# Side-chain changes in a minibinder against CmtR

The target is the HTH-type transcriptional regulator CmtR from Pseudomonadota.

Target sequence: MAECLRNLDELSFDLAAEKELAYYAKALAHPARIRLLTVLAAGGCLGSDLVEQLGLAQSTVSEHLRILREAGFVHAEVQHPRTCFSLKPEAVARARELLALMLEQ

Starting binder sequence: MNLEELEREYERIKKEFEEGKDAKETLREFIDLLDEILEEGKKNDDALFLGIHAIVLGLAALAAMQ

This is the structural model for those sequences.
Amino acid sequence: MAECLRNLDELSFDLAAEKELAYYAKALAHPARIRLLTVLAAGGCLGSDLVEQLGLAQSTVSEHLRILREAGFVHAEVQHPRTCFSLKPEAVARARELLALMLEQ
Amino acid sequence: MNLEELEREYERIKKEFEEGKDAKETLREFIDLLDEILEEGKKNDDALFLGIHAIVLGLAALAAMQ
């Protein structure tokens, strides 16, 4: 059975969709960010909880949070004097749409 | 579906993919699972973590399609 059997002449590309899907994939592509998401899913919401569980410098945790927040996987709610972090659905929903577009190509 | 049921479906799809199930069919199944996850996520944010895992395996299935 042929391992590389395809019709390249019928391919069409959606560059914007490819770039956007890669953006979400890149935001998830770090083991510390996966652990951060695991801690959030377990109910740890404070920056101090995340620093403790990850064993990383506070500035490093803040940068990981910024990446996840900008991608739309994490929400930050200010509850003075602290900030609480939680998962949010926007990036998951959008990534699902992009995967469906890729399936149809 | 509740979270426990979604977790079982995720593990079934993942195992079948690891055992050689067709990548295009696998991707379709993860997309369908993501729909259910997003519905559960409206009332249970814990489901969204499972959604992140489903996206990662969906990307792996997409990369395996040929």

Every structure and outcome described here comes from computational prediction rather than measurement.

Step 1. With the starting design as the template, F49H and I52W alter the binder's third helix. Phe49 rests on the target's Leu37, Thr38 and Ala41, and Ile52 on its Leu28, Leu37 and Phe73. The modelled interface deteriorates. No reliable binding arrangement emerges, so new contacts are unknown, but tryptophan may be too large for the hydrophobic space that isoleucine fills.

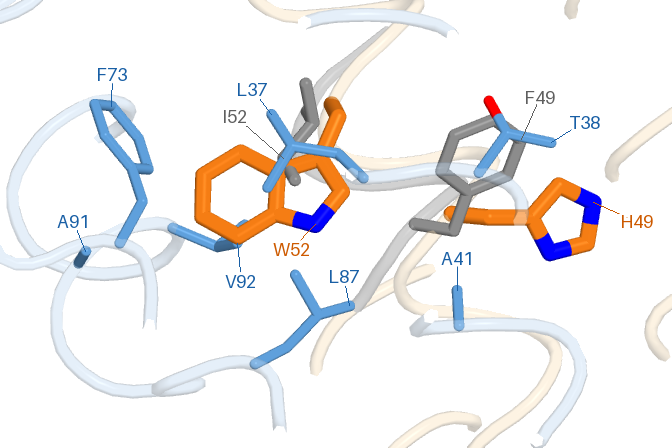
I52W and F49H, with old side chains in gray, new ones in orange and target residues, including Leu37, Thr38 and Phe73, in blue. These views use one predicted model apiece and draw its polar contacts as dashes; some don't hold up in repeat predictions, and the text doesn't count them.

Step 2. K24M and M65Q change two binder residues near target Leu103: Lys24, in the second helix, lies against it, while Met65, in the tail, only grazes it. This pair makes the modelled interface deteriorate, leaving the binder's placement uncertain. Losing a positive charge near the end of the target chain might matter, though the two changes cannot be separated.

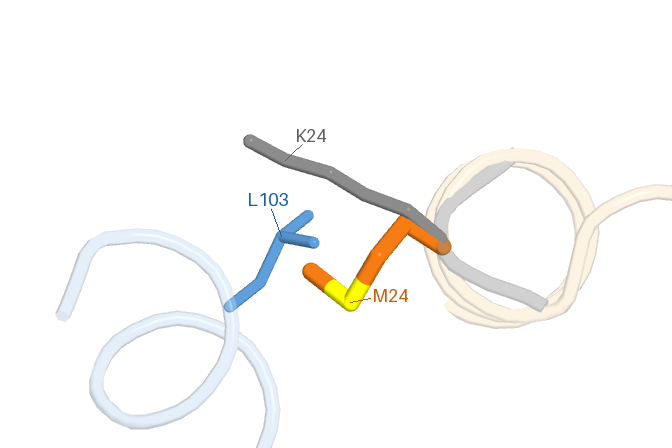
K24M beside target Leu103, with the variant overlaid on the template's pose.

Step 3. L34E and L38K put charges into the second helix, where Leu34 touches target Arg96 and Leu38 covers target Val92 and Ala93. The modelled interface deteriorates, and the binder has no dependable position. Glutamate could in principle pair with arginine, but exchanging two leucines for charged residues probably costs too much nonpolar contact.

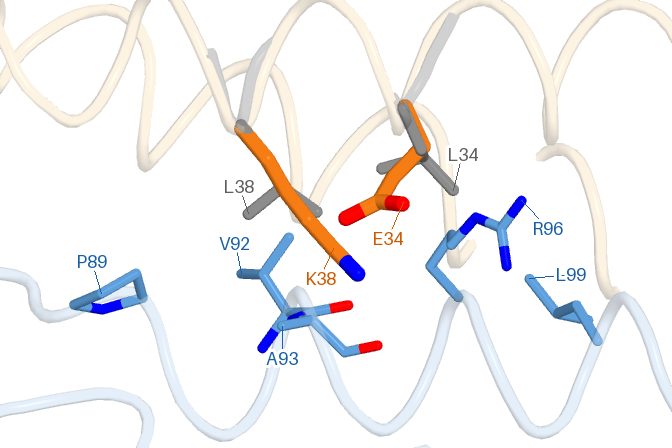
L38K and L34E superimposed on the template's pose, near target Val92, Ala93 and Arg96.

Step 4. L27M and I31Y lie a helical turn apart. Both original residues contact the target's Leu99 and Leu103, and Ile31 also reaches its Arg96 and Ala100. The result is a deterioration of the modelled interface, with no trustworthy geometry to inspect. A tyrosine ring may not fit where the binder and target helices meet so closely.

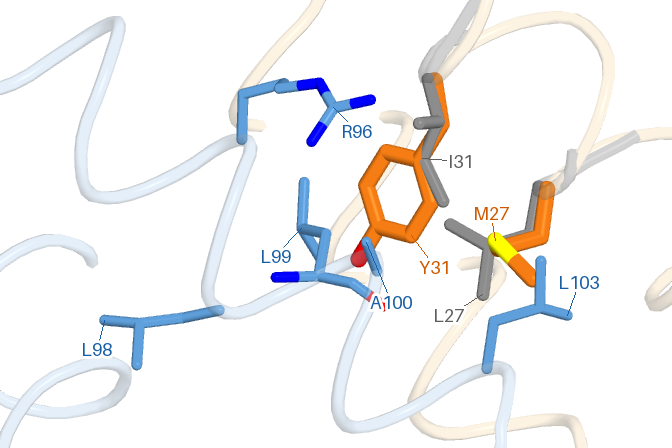
I31Y and L27M in the template's pose, facing target Arg96, Leu99, Ala100 and Leu103.

Step 5. I31T revisits the isoleucine facing the target helix from Arg96 to Leu103, while L48Y replaces a leucine lying on target Leu87, Lys88 and Pro89. The modelled interface deteriorates and the docking is unresolved. Threonine keeps isoleucine's branching but is smaller and polar, whereas tyrosine adds bulk; either could spoil the fit.

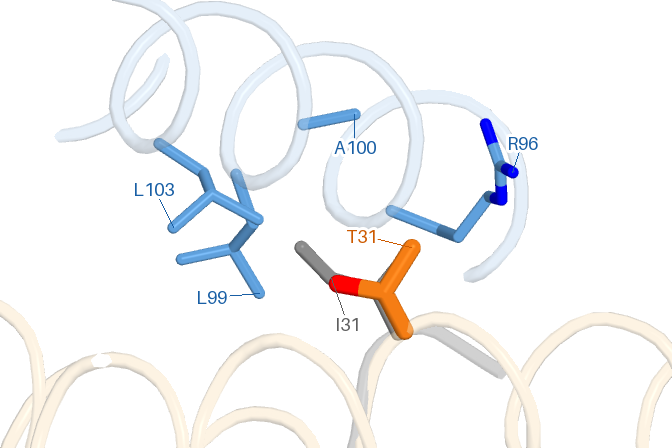
I31T overlaid on the template's pose, with target Arg96, Leu99, Ala100 and Leu103.

Step 6. I52Y and G58F add two aromatic rings to the third helix. Ile52 sits against target Leu28, Leu37 and Phe73, and Gly58 just brushes target Leu99. With these changes the modelled interface deteriorates, and no convincing complex forms. Crowding is a plausible cause, since both replacements need more room.

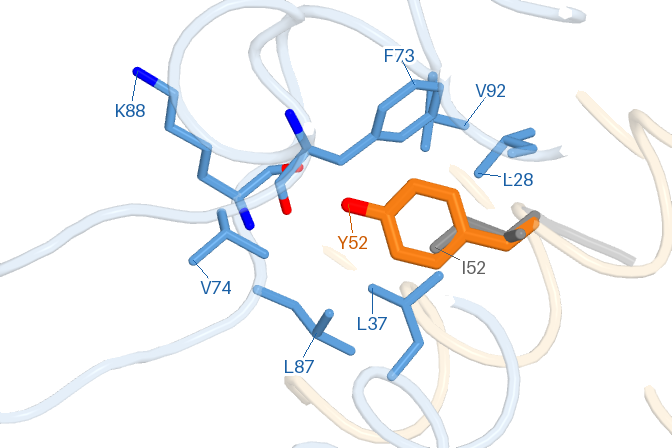
I52Y placed in the template's pose, among target Leu28, Leu37, Phe73 and Leu87.

Step 7. I31L comes with L62E. Ile31 meets target Arg96, Leu99, Ala100 and Leu103, while Leu62, late in the third helix, leans on target Met102. The modelled interface deteriorates, leaving the new contacts in doubt. Leucine only moves a branch point, so putting a charge against methionine looks the harsher change, although neither is tested alone.

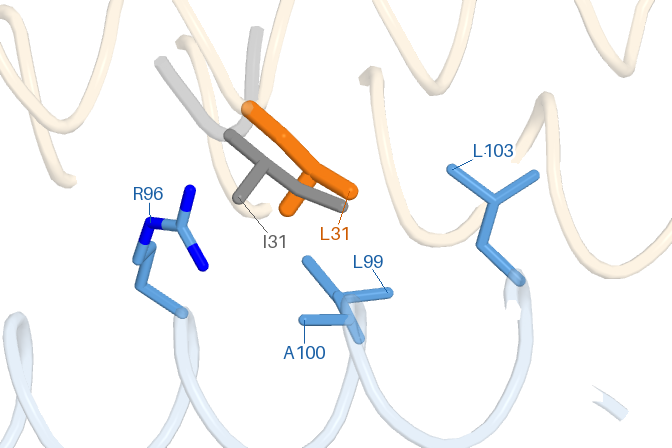
I31L with target Arg96, Leu99, Ala100 and Leu103.

Step 8. K24T shortens the lysine beside target Leu103, and L59R replaces a leucine nestled among target Leu21, Ala25 and Leu99. Here the modelled interface deteriorates, and the binder cannot be placed with confidence. Arginine would probably have to shed water in this nonpolar patch without finding an opposite charge in return.

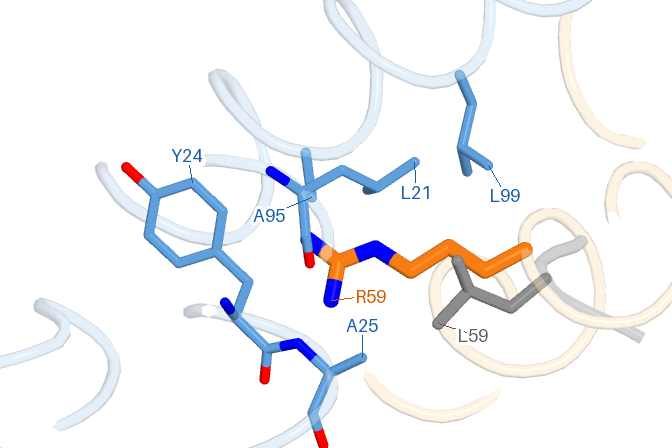
L59R superimposed on the template's pose, near target Leu21, Ala25 and Leu99.

Step 9. R28L and I31K shift a positive charge along the second helix. Arg28 touches target Leu103, as does Ile31, which also meets target Arg96, Leu99 and Ala100. Deterioration of the modelled interface follows, with no settled arrangement. Lys31 would face hydrophobic side chains and a like-charged arginine, which may explain the result.

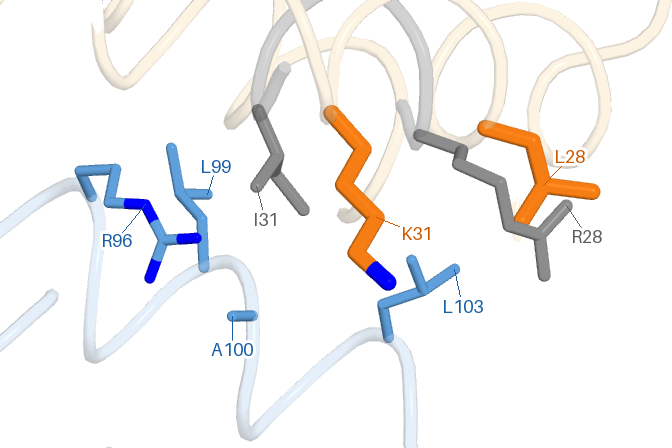
I31K and R28L in the template's pose, opposite target Arg96, Leu99 and Leu103.

Step 10. L34W and L59M exchange two leucines for other hydrophobic residues. Leu34 lies along target Arg96, and Leu59 contacts target Leu21, Ala25 and Leu99. The modelled interface deteriorates, and the complex is too uncertain to read. Shape seems to matter as well as hydrophobicity: tryptophan is much broader than leucine, and methionine more flexible.

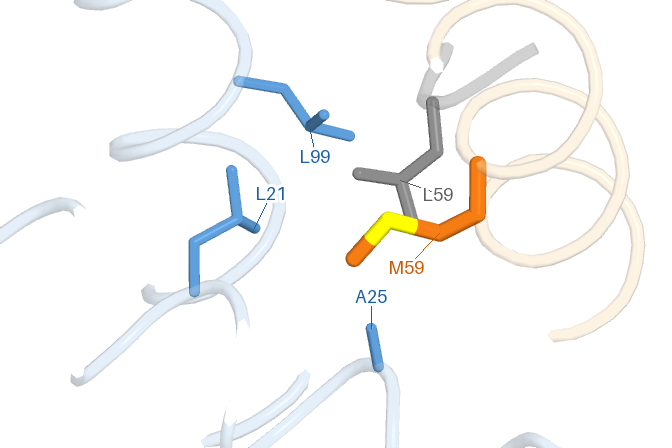
L59M with target Leu21, Ala25 and Leu99.

Step 11. K24R changes the lysine resting on target Leu103, and D45P changes an aspartate at the start of the third helix that skims target Leu87. The modelled interface improves greatly, and this variant becomes the template. Arg24 keeps the Leu103 contact and adds a hydrogen bond to its backbone, while Pro45 only grazes target Ala41. Binder Asp35 now nestles against its salt-bridge partner, target Arg96; meanwhile Leu48 loses target Lys88, and Phe49 loses target Leu37 and Ala41. Arginine's long, donor-rich side chain may secure one end of the interface, and proline may steady the helix's first turn, but their shares are unknown.

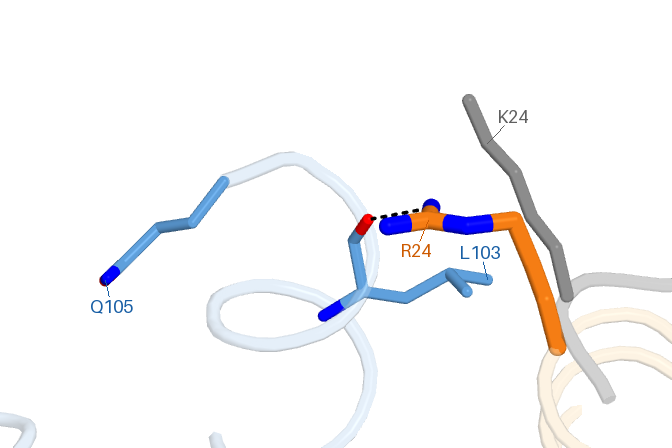
K24R beside target Leu103 and Gln105.

Step 12. L48P and L59V trim two third-helix leucines, the first now on target Leu87 and Pro89, the second on target Leu21, Ala25 and Leu99. The modelled interface deteriorates sharply. Pro48 keeps both partners, but Val59 hardly reaches its own. Binder Ile31 and Asp35 also lose packing against target Arg96, though Phe49 regains target Ala41. Valine is probably too short, and a second proline may strain the helix.

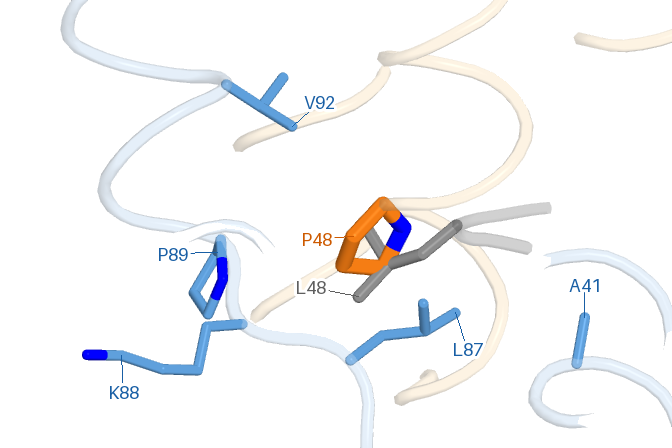
L48P near target Leu87, Lys88 and Pro89.

Step 13. L27D and G58N introduce polar side chains where Leu27 contacts target Leu99 and Leu103, and Gly58 lightly touches that same Leu99. A large deterioration of the modelled interface results, and the binder loses its well-defined position. Aspartate and asparagine both need hydrogen-bond partners, which this leucine surface is unlikely to supply.

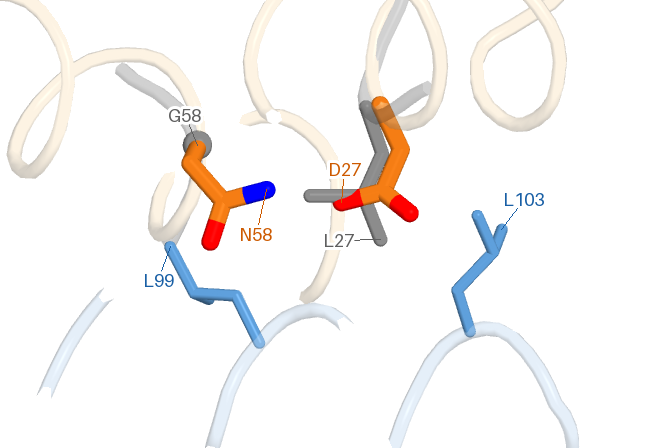
L27D and G58N overlaid on the template's pose, beside target Leu99 and Leu103.

Step 14. L38F enlarges the leucine over target Val92 and Ala93, while D46T replaces an aspartate in faint contact with target Ala41 and Ala42. The modelled interface deteriorates markedly. Thr46 stays peripheral, but Phe38 trades target Val92 for Pro89, and binder Asp35 loses both its packing and its salt bridge with target Arg96. The ring may nudge the second helix out of position.

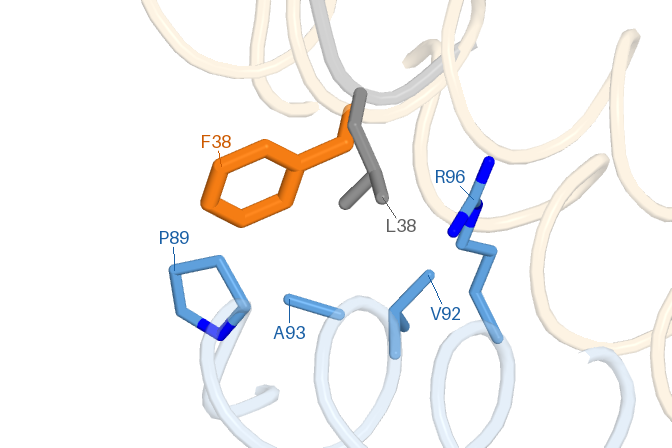
L38F with target Pro89, Val92, Ala93 and Arg96.

Step 15. L38E is paired with I52F. Leu38 covers target Val92 and Ala93, and in this template Ile52 meets target Leu37, Phe73 and Leu87. Together they make the modelled interface deteriorate severely, and no credible docking remains. A charge on a nonpolar patch, a rigid ring in a snug space, or both could be responsible.

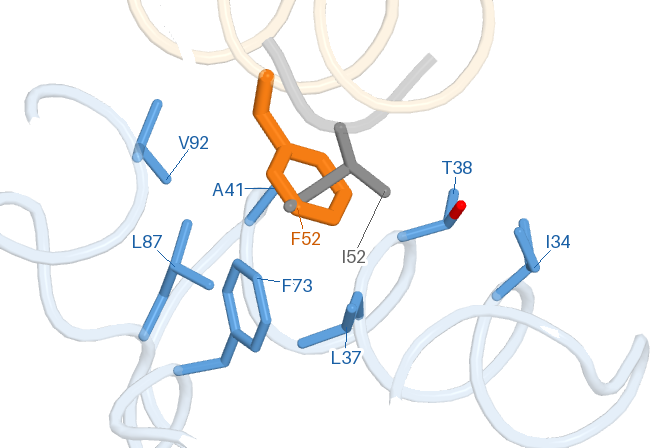
I52F among target Ile34, Leu37, Phe73 and Leu87.

Step 16. K43R alters a second-helix lysine with no lasting target contact, and L59T alters the leucine on target Leu21, Ala25 and Leu99. The modelled interface deteriorates substantially. Arg43 likewise finds no stable partner, while Thr59 loses Leu21 and only brushes the other two; binder Phe49 regains target Ala41. As with valine, a short, branched residue at position 59 appears to leave the patch underfilled.

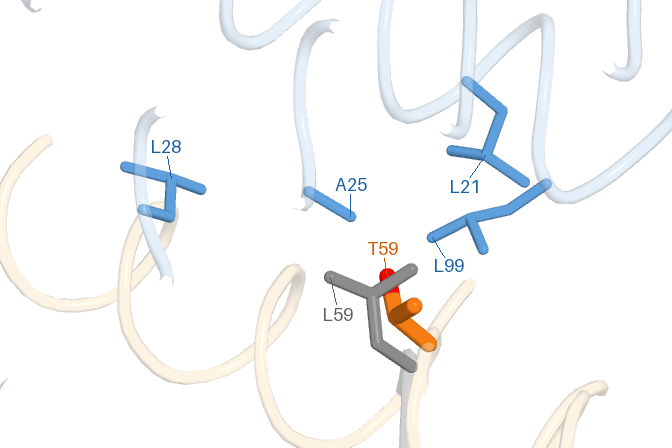
L59T with target Leu21, Ala25, Leu28 and Leu99.

Step 17. I52M replaces the isoleucine against target Leu37, Phe73 and Leu87, and Q66W replaces the binder's terminal residue, which has no consistent partner. The deterioration of the modelled interface is large. Yet Met52 keeps those neighbours and adds target Val92, Phe49 regains target Ala41, and Trp66 stays unengaged. The contacts do not explain this result.

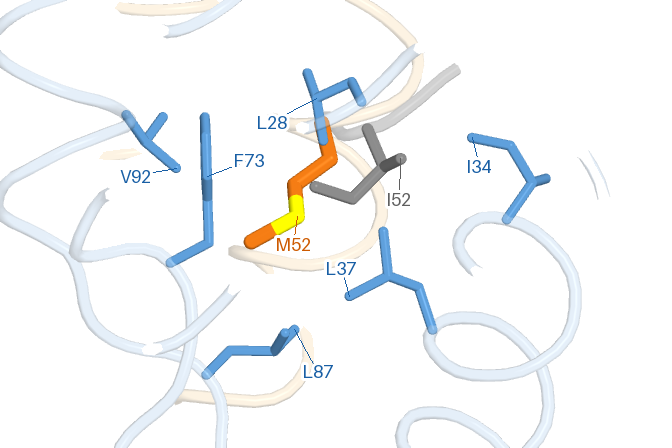
I52M among target Leu37, Phe73, Leu87 and Val92.

Step 18. D46K reverses the charge of a residue that skims target Ala41 and Ala42, and F49G removes a ring now resting only on target Thr38. The modelled interface improves, so both changes join the template. Lys46 settles against Ala42, while Gly49 makes only light contact with Thr38 and Ala41. Lysine's long hydrocarbon stem may supply useful packing, and losing the ring may let the helix seat better, though neither effect is isolated.

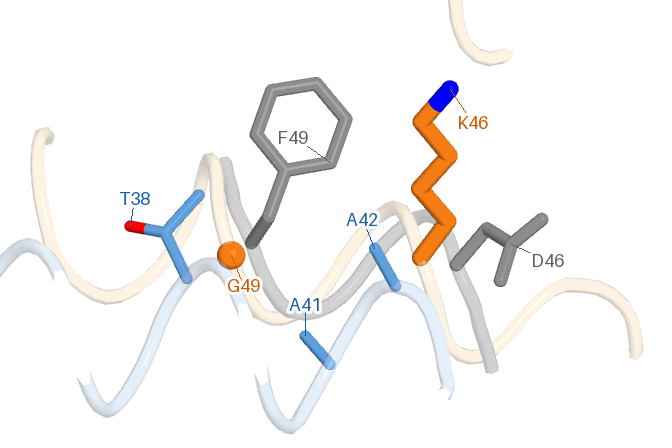
F49G and D46K beside target Thr38, Ala41 and Ala42.

Step 19. L34R and D35E change two neighbours of target Arg96: Leu34 lies against it, and Asp35 forms a salt bridge with it. The modelled interface deteriorates steeply, with no reliable placement of the binder. Arg34 may repel the target arginine, and glutamate's extra length could disturb the salt bridge despite preserving the charge.

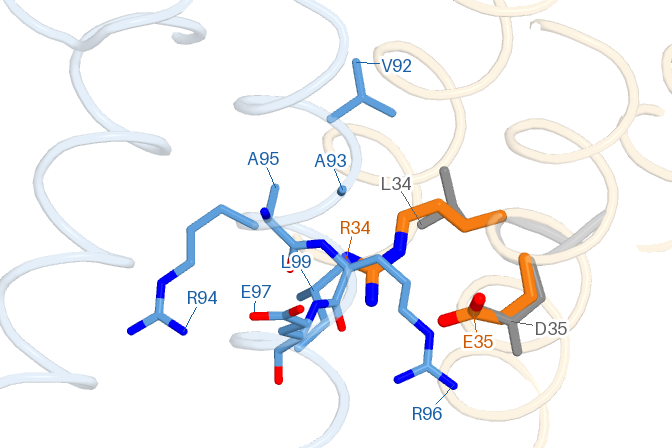
L34R and D35E superimposed on the template's pose, near target Val92, Arg96 and Leu99.

The best design is the template from step 18, which carries K24R, D45P, D46K and F49G. Its modelled interface is confidently predicted and greatly improved over the start.

Final binder sequence: MNLEELEREYERIKKEFEEGKDARETLREFIDLLDEILEEGKKNPKALGLGIHAIVLGLAALAAMQ

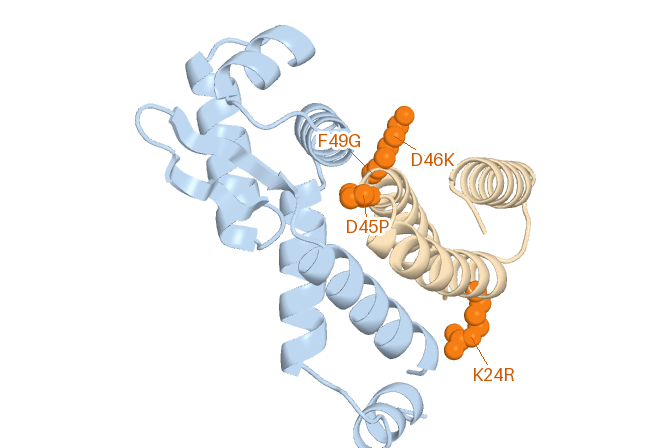
The whole final complex, with the target in pale blue, the binder in pale orange and side chains that differ from the start as orange spheres.

The predictions favor two binder helices presenting medium-sized aliphatic side chains. On the second helix, Leu27 and Ile31 cover target Leu99 and Leu103, Leu34 lies along target Arg96, and Leu38 covers target Val92 and Ala93. On the third, Ile52 fits against target Ile34, Leu37 and Phe73, and Leu59 reaches target Leu21, Ala25 and Leu99. The binder's Leu48, Ile55, Val56 and Leu62 complete this hydrophobic face.

Around that face, the favored design has Arg24 hydrogen-bonded to the backbone of target Leu103, Asp35 paired with target Arg96, and His53 hydrogen-bonded to target Thr38. Early in the third helix, the models prefer the combination of Pro45, Lys46 and Gly49.

The predictions argue against charges on the hydrophobic face, aromatic rings at binder positions 31, 34, 38 and 52, and shorter side chains at 59. Because every change is made alongside another, these preferences are firmer as a pattern than as verdicts on single residues.